Interviewer: A methionine near the target's C-terminus sits amid a cluster of binder side chains. The target is limonene-1,2-epoxide hydrolase from Pseudomonadota: MTPLETVQLFLARVNALDLDGACALLAEDVVYDNVPMPTVHGRAAARAFLSQLPATAIDWETHAIAATGDAARGTVLTERTDRFTLADGRTLAIRVMGAFDVADGSITAWRDYFDLGQFMAQMAPSPSA

The starting minibinder, 73 residues long, is: SEEERKKRAKAGERALKAALRKAIRYLRDNPDLDDDSIDAVVRYREFMHRELKRRYGVTGADELLRRLERFRR

Predicted starting complex, target first:
């Protein structure tokens, strides 16, 4: 699997809430970095973190995707809107730029860049009338 | 307005408590997790708690956070 195919499959599995299948594409020593937040080290810790997403449904929409490198190793860049449907029916929508370092079909690093203020404001919204 | 601010803080409190309860359930149901995995779950909630409190004055989740923090070894 190329870096591009690896990341496409990873995001598809996350969108299907197949977190075990998604994390199988992470390297054992993966570095998972939601850049405004504390870094997560290791596949097991990333799996535990992903199970904590506040969502009954996930729809991470990729708007653009590009890869560097070759068929075995590269960095994959994604522009996304990450949507989360909460238990109360609200939807969060966070604009994200992601960077994935991939080697031999395994994601060795995953960096998501986003506006922390945008995320926190949606966690504590002003209720409409 | 103060009413709108209170409603926003209450919405944040509900979301934070739901996240904390989910985390507690997850750590309880997965007793074989290593220390780094437990820490990843706990640190994320500590971060959310600090940020929601600082930004929006969210209160009322301190006890749940303390219960979650007890899972650290």
């Amino acid at each position: 699997m190329t870096p591009l195919e690896t990341v496409q499959l990873f995001l598809a599995r996350v969108n299907a809430l197949d977190l075990d299948g998604a994390c199988a594409l992470l390297a054992e020593d993966v570095v998972y970095d939601n850049v405004p937040m504390p870094t997560v080290h290791g596949r097991a810790a990333a799996r535990a973190f992903l199970s904590q997403l506040p969502a009954t449904a996930i729809d991470w929409e990729t708007h653009a995707i590009a890869a560097t490198g070759d068929a075995a190793r590269g960095t994959v860049l994604t522009e996304r809107t990450d949507r989360f449907t909460l238990a109360d029916g609200r939807t969060l929508a966070i604009r994200v730029m992601g960077a994935f370092d991939v080697a031999d079909g395994s994601i060795t690093a995953w960096r998501d860049y986003f506006d922390l203020g945008q995320f926190m404001a949606q966690m504590a919204p002003s209720p409409s009338a | 307005s103060e009413e709108e601010r209170k409603k926003r803080a209450k919405a944040g409190e509900r979301a934070l408590k739901a996240a904390l309860r989910k985390a507690i359930r997850y750590l309880r149901d997965n007793p074989d997790l290593d220390d780094d995995s437990i820490d990843a779950v706990v640190r994320y909630r500590e971060f959310m708690h600090r940020e929601l409190k600082r930004r929006y004055g969210v209160t009322g989740a301190d006890e749940l956070l303390r219960r979650l923090e007890r899972f650290r070894r």

How do they meet?

Designer: That methionine is M120. Binder helix 2 covers it and reaches across to target M37, P38 and F49, while helix 1 meets target Q52 and the tail around P125. Every structure and effect on binding here is computed rather than measured.

Interviewer: Each trial is compared with the best design so far, the incumbent. Is the binder mutation set K22V+Y26S+S37K expected to increase affinity?

Designer: No; a large decrease is expected. Originally, binder K22 and S37 hydrogen-bond to the target backbone at L53 and A44, and binder Y26 lies against target A48, S51 and Q52. The variant has no reliable placement, and no single mutation can be blamed.

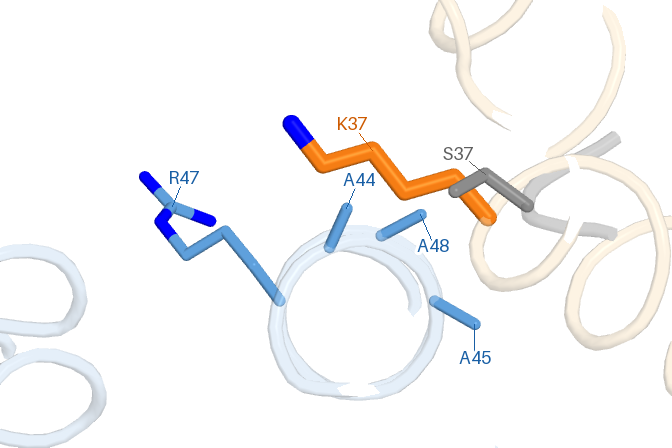
S37K overlaid on the incumbent's pose, with the old side chain gray, the new one orange and target A44, A45, R47 and A48 blue. Each close-up shows one of several predicted models, with close polar atoms joined by dashes; a bond that most other predictions lack is treated as absent in the text.

Interviewer: Is K22Y+A23Q+R43L enhancing, neutral or detrimental?

Designer: Strongly detrimental, by prediction. It alters binder K22, binder A23, whose backbone bonds to target Q52, and binder R43, which touches target P38. Added bulk on helix 1 may crowd the site, but no dependable pose confirms that.

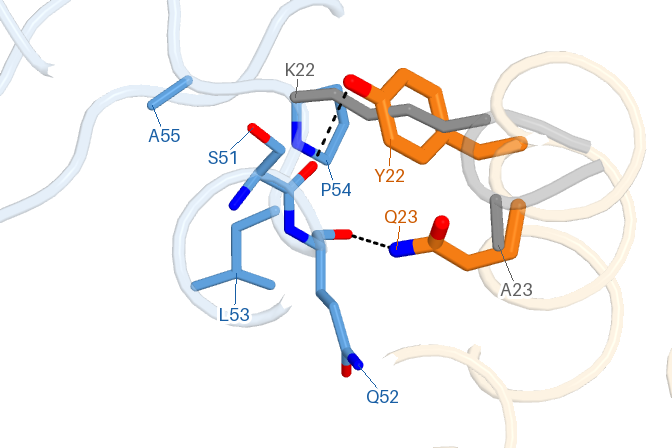
K22Y and A23Q beside target S51, Q52 and L53.

Interviewer: What does A19E+S37I+V41S do to the bound state?

Designer: The modelled bound state is greatly destabilised, leaving its geometry uncertain. Binder A19 has no steady contact, whereas S37 bonds to the target backbone and V41 rests on target A48 and Q52. Swapping polar and nonpolar character at those helix 2 positions is a plausible cause.

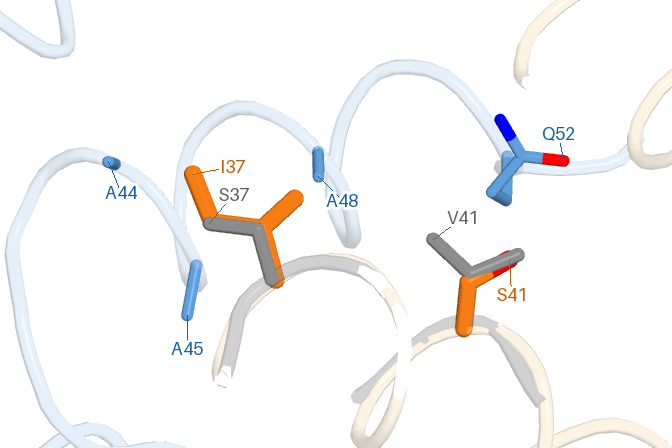
S37I and V41S overlaid on the incumbent's pose, near target A44, A45, A48 and Q52.

Interviewer: In which direction does R55A push binding?

Designer: Sharply downward in the prediction, with no clear docking. Binder R55, on helix 2, leans on target M120. Arginine's long hydrocarbon stem can cover a methionine, and alanine probably cannot reach it.

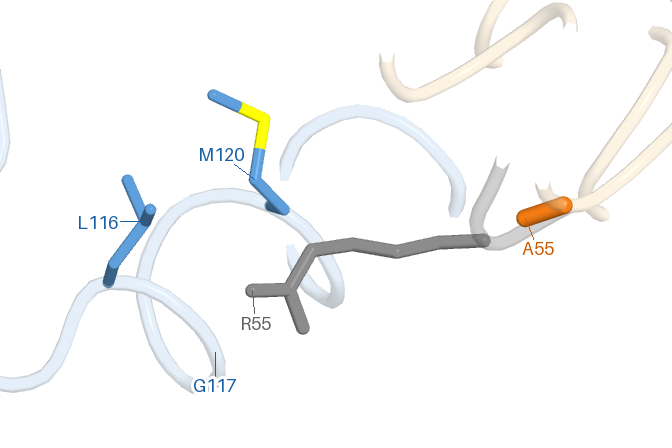
R55A overlaid on the incumbent's pose, near target L116, G117 and M120.

Interviewer: Is Y56W likely to reinforce the interaction?

Designer: No, it is predicted to undermine it severely. Binder Y56 contacts target M120, A121 and A124 and bonds to the A121 backbone. Tryptophan is larger and lacks the hydroxyl; either could explain why the variant finds no settled position.

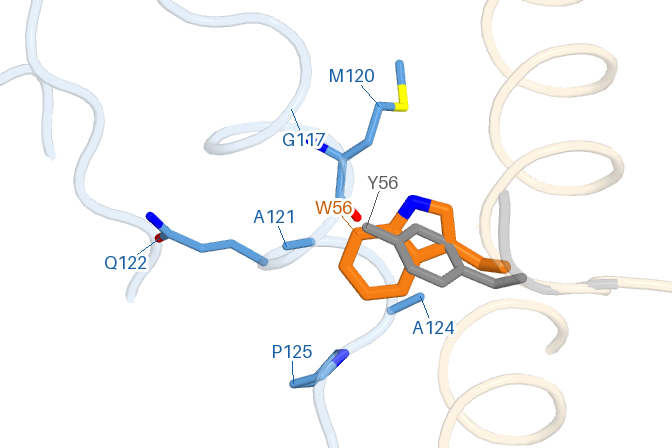
Y56W overlaid on the incumbent's pose, near target M120, A121 and A124.

Interviewer: Does K6R+K7A+E69K improve recognition of the target?

Designer: Yes, predicted recognition improves, and all three mutations enter the incumbent. Binder position 7, on helix 1, touches target P127 before and after. Binder positions 6 and 69, the latter on helix 3, make no lasting contact either way. The contacts don't explain the gain.

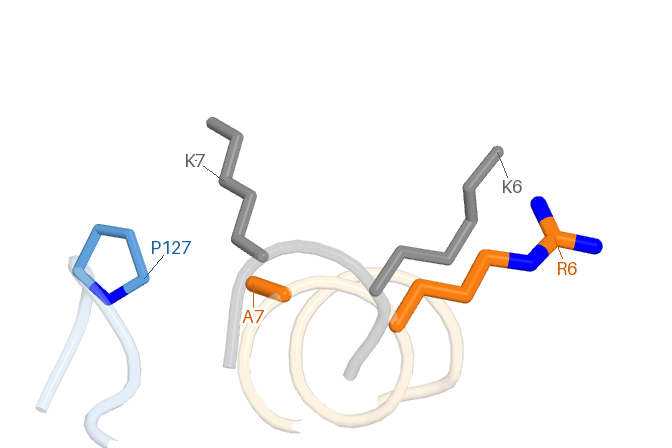
K7A and K6R with target P127.

Interviewer: Should we expect higher affinity from S37W?

Designer: No; a steep drop is expected. Binder S37 bonds to the backbone of target A44, while the tryptophan variant cannot be placed reliably. Like the lysine and isoleucine tried here in combinations, it may be too big for such a close approach.

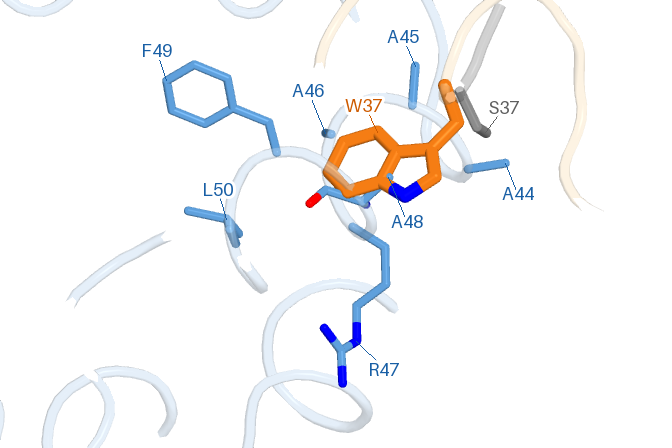
S37W overlaid on the incumbent's pose, near target A44 through L50.

Interviewer: How would you classify R43Y?

Designer: As highly detrimental to computed affinity. In this incumbent, binder R43 bonds to the backbone of target T39. A rigid ring may fit poorly beside that loop, though the variant gives no trustworthy pose to inspect.

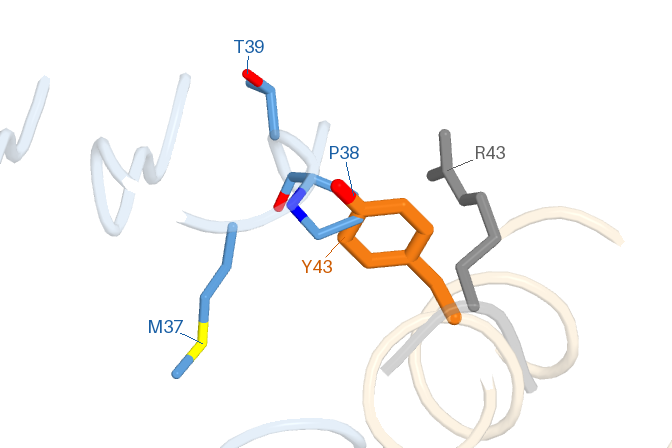
R43Y overlaid on the incumbent's pose, near target M37, P38 and T39.

Interviewer: How does Y26D+Y44F+R45L affect the bound state?

Designer: It is predicted to be heavily destabilised, with no definite arrangement. The binder gives up the Y26 ring against target A48 and S51, and the R45 group that bonds to target Q52. Binder Y44, against target M37, F49 and Q52, loses its hydroxyl. These effects cannot be separated.

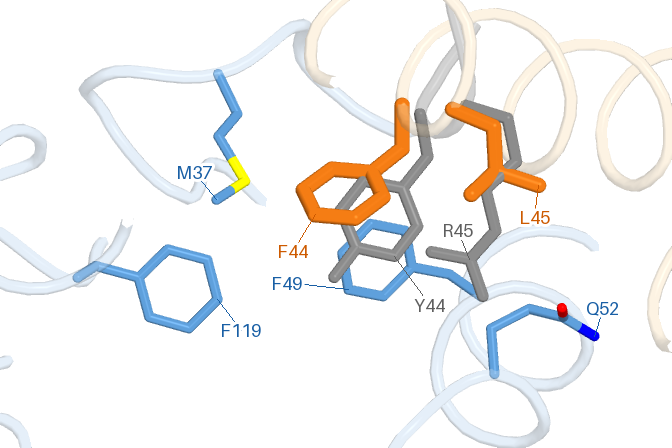
Y44F and R45L overlaid on the incumbent's pose, near target M37, F49, Q52 and F119.

Interviewer: Which way does A11I move binding?

Designer: Far downward, as modelled. Binder A11, on helix 1, nestles against target A124 and P125. The variant's placement is unresolved, but branched isoleucine probably needs more room than the tail allows.

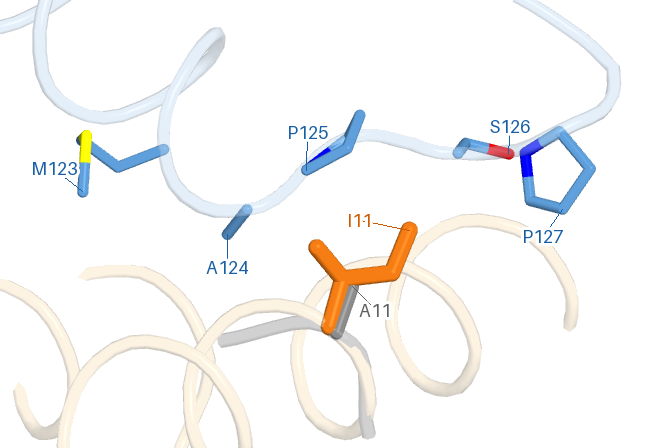
A11I overlaid on the incumbent's pose, near target M123 through P127.

Interviewer: Is the interaction likely to be reinforced by Y44I?

Designer: No, the prediction has it badly undermined. Isoleucine keeps target F49 and picks up P38, but loses M37 and Q52; binder E4 also leaves target S126. An aromatic ring apparently spans this largely hydrophobic patch better than a short, branched chain.

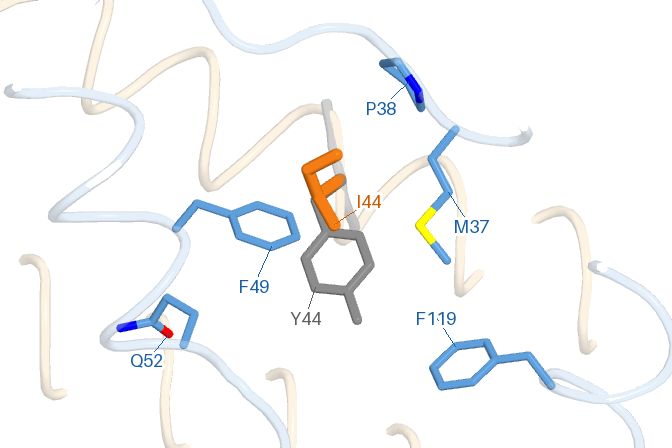
Y44I among target M37, P38, F49, Q52 and F119.

Interviewer: Does R8P+A15L+E51D confer better recognition?

Designer: No, computed recognition worsens greatly, and no convincing pose emerges. Binder R8 bonds to the backbone of target A121 and A124, binder A15 grazes target M123, and binder E51 lies on target L116 and M120. Proline cannot make arginine's bonds and may distort helix 1, though the other mutations could contribute.

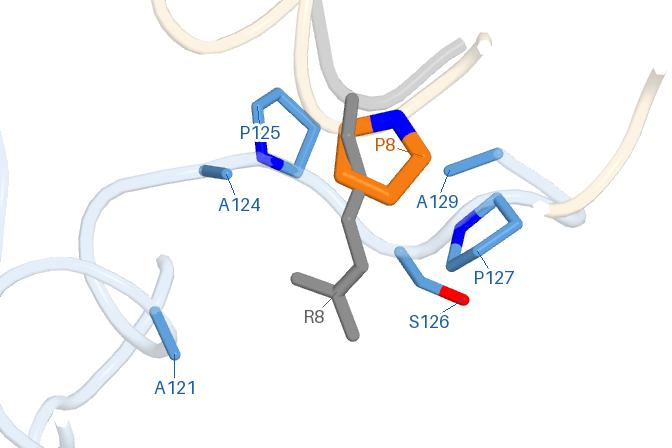
R8P near target A121, A124, P125 and S126.

Interviewer: Is R43D expected to raise affinity?

Designer: Yes, an increase is expected, and it joins the incumbent. Aspartate trades the bond to target T39 for contact with P38, and binder M48 now meets target F119 and M120. Binder R45 loses a bond to target Q52, and binder Y56 loses its M120 contact and A121 bond. Perhaps the short side chain lets helix 2 settle differently, with the new hydrophobic contacts outweighing those losses.

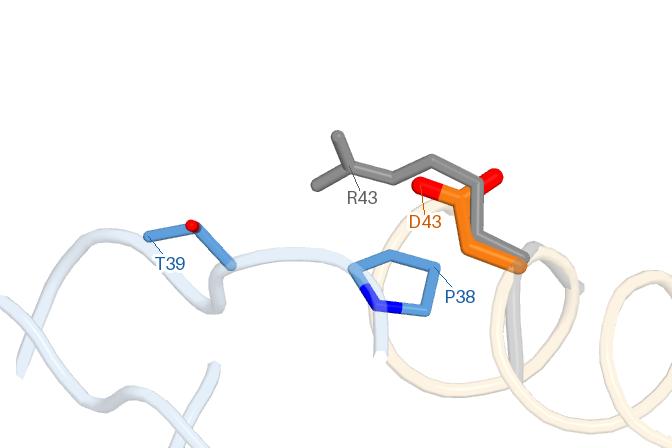
R43D beside target P38 and T39.

Interviewer: Is A7Y enhancing, neutral or detrimental?

Designer: Detrimental, according to the prediction. Binder A7 now touches target S126; tyrosine extends across P125, S126 and P127, and binder Y56 regains target M120. The added contacts leave the decline unexplained, and alanine stays.

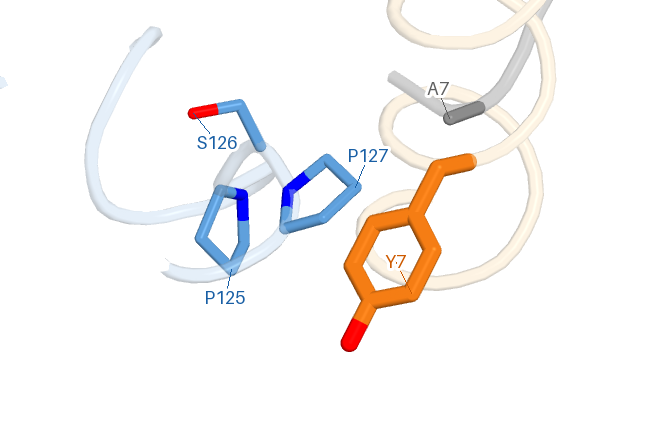
A7Y against target P125, S126 and P127.

Interviewer: How would you characterise the impact of R45Y on the bound state?

Designer: Its modelled stability is about the same, so the incumbent keeps arginine. Both residues lie against target Q52, arginine bonding to its backbone and tyrosine to its side chain. Binder A15, Y44 and Y56 gain contact with target P125, Q52 and M120 respectively, while binder R8 loses its bonds to the target backbone and A7 leaves target S126. These changes may cancel.

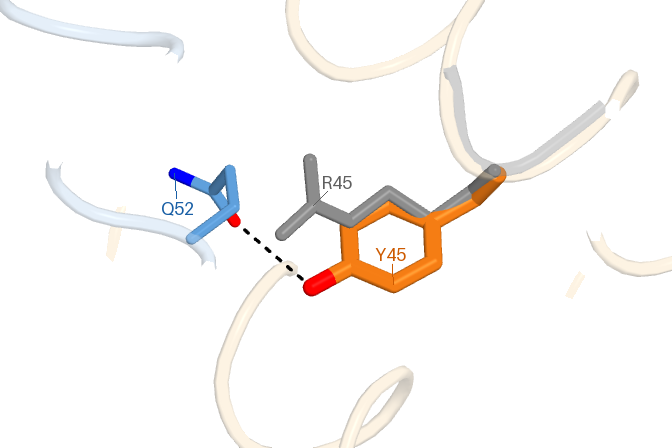
R45Y beside target Q52.

Interviewer: Where does R8V+A40V+R55V push binding?

Designer: Steeply downward, by prediction, with no credible docking. Valine cannot reproduce binder R8's hydrogen bonds, adds bulk where binder A40 meets target V40 and A45, and shortens binder R55's reach toward target M120. Any of these could matter.

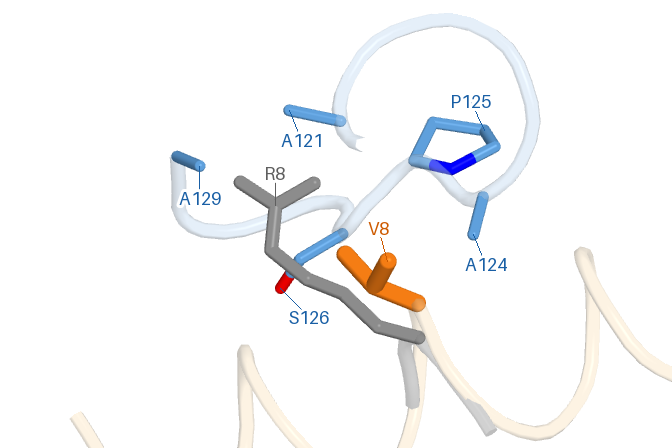
R8V overlaid on the incumbent's pose, near target A121, A124, P125 and S126.

Interviewer: Which design comes out best overall?

Designer: The one carrying K6R+K7A+R43D+E69K, with a confidently modelled interface and far better predicted binding than the start: SEEERRARAKAGERALKAALRKAIRYLRDNPDLDDDSIDAVVDYREFMHRELKRRYGVTGADELLRRLKRFRR

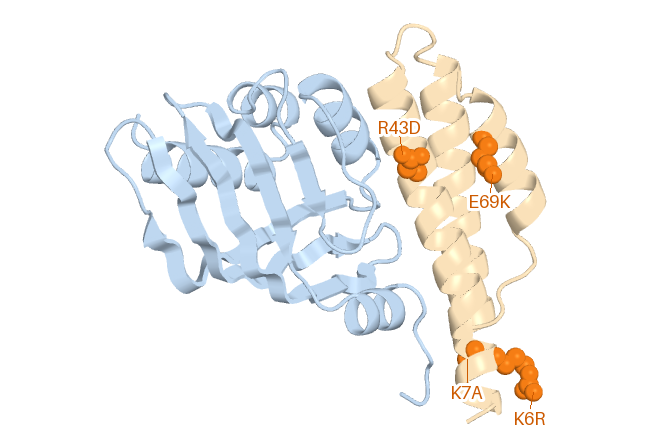
The whole final complex, target pale blue and binder pale orange, with side chains that differ from the start as orange spheres.

Interviewer: What does this target want from a binder?

Designer: The predictions favor broad, mostly nonpolar coverage from helix 2. Binder Y44 and F47 supply rings for target M37, P38 and F49, while binder M48, E51, L52 and a long R55 surround target M120. Hydrogen bonds to the target backbone come from binder R8, K22, S37 and R45, although tyrosine does about as well at 45.

On the binder, they also favor alanine at 7 and 11, serine at 37, aspartate at 43 and tyrosine over tryptophan at 56. Avoid adding bulk at those positions or shortening 44 and 55. The case for binder R8, K22, Y26, A40 and V41 is less certain, because they change only in combinations.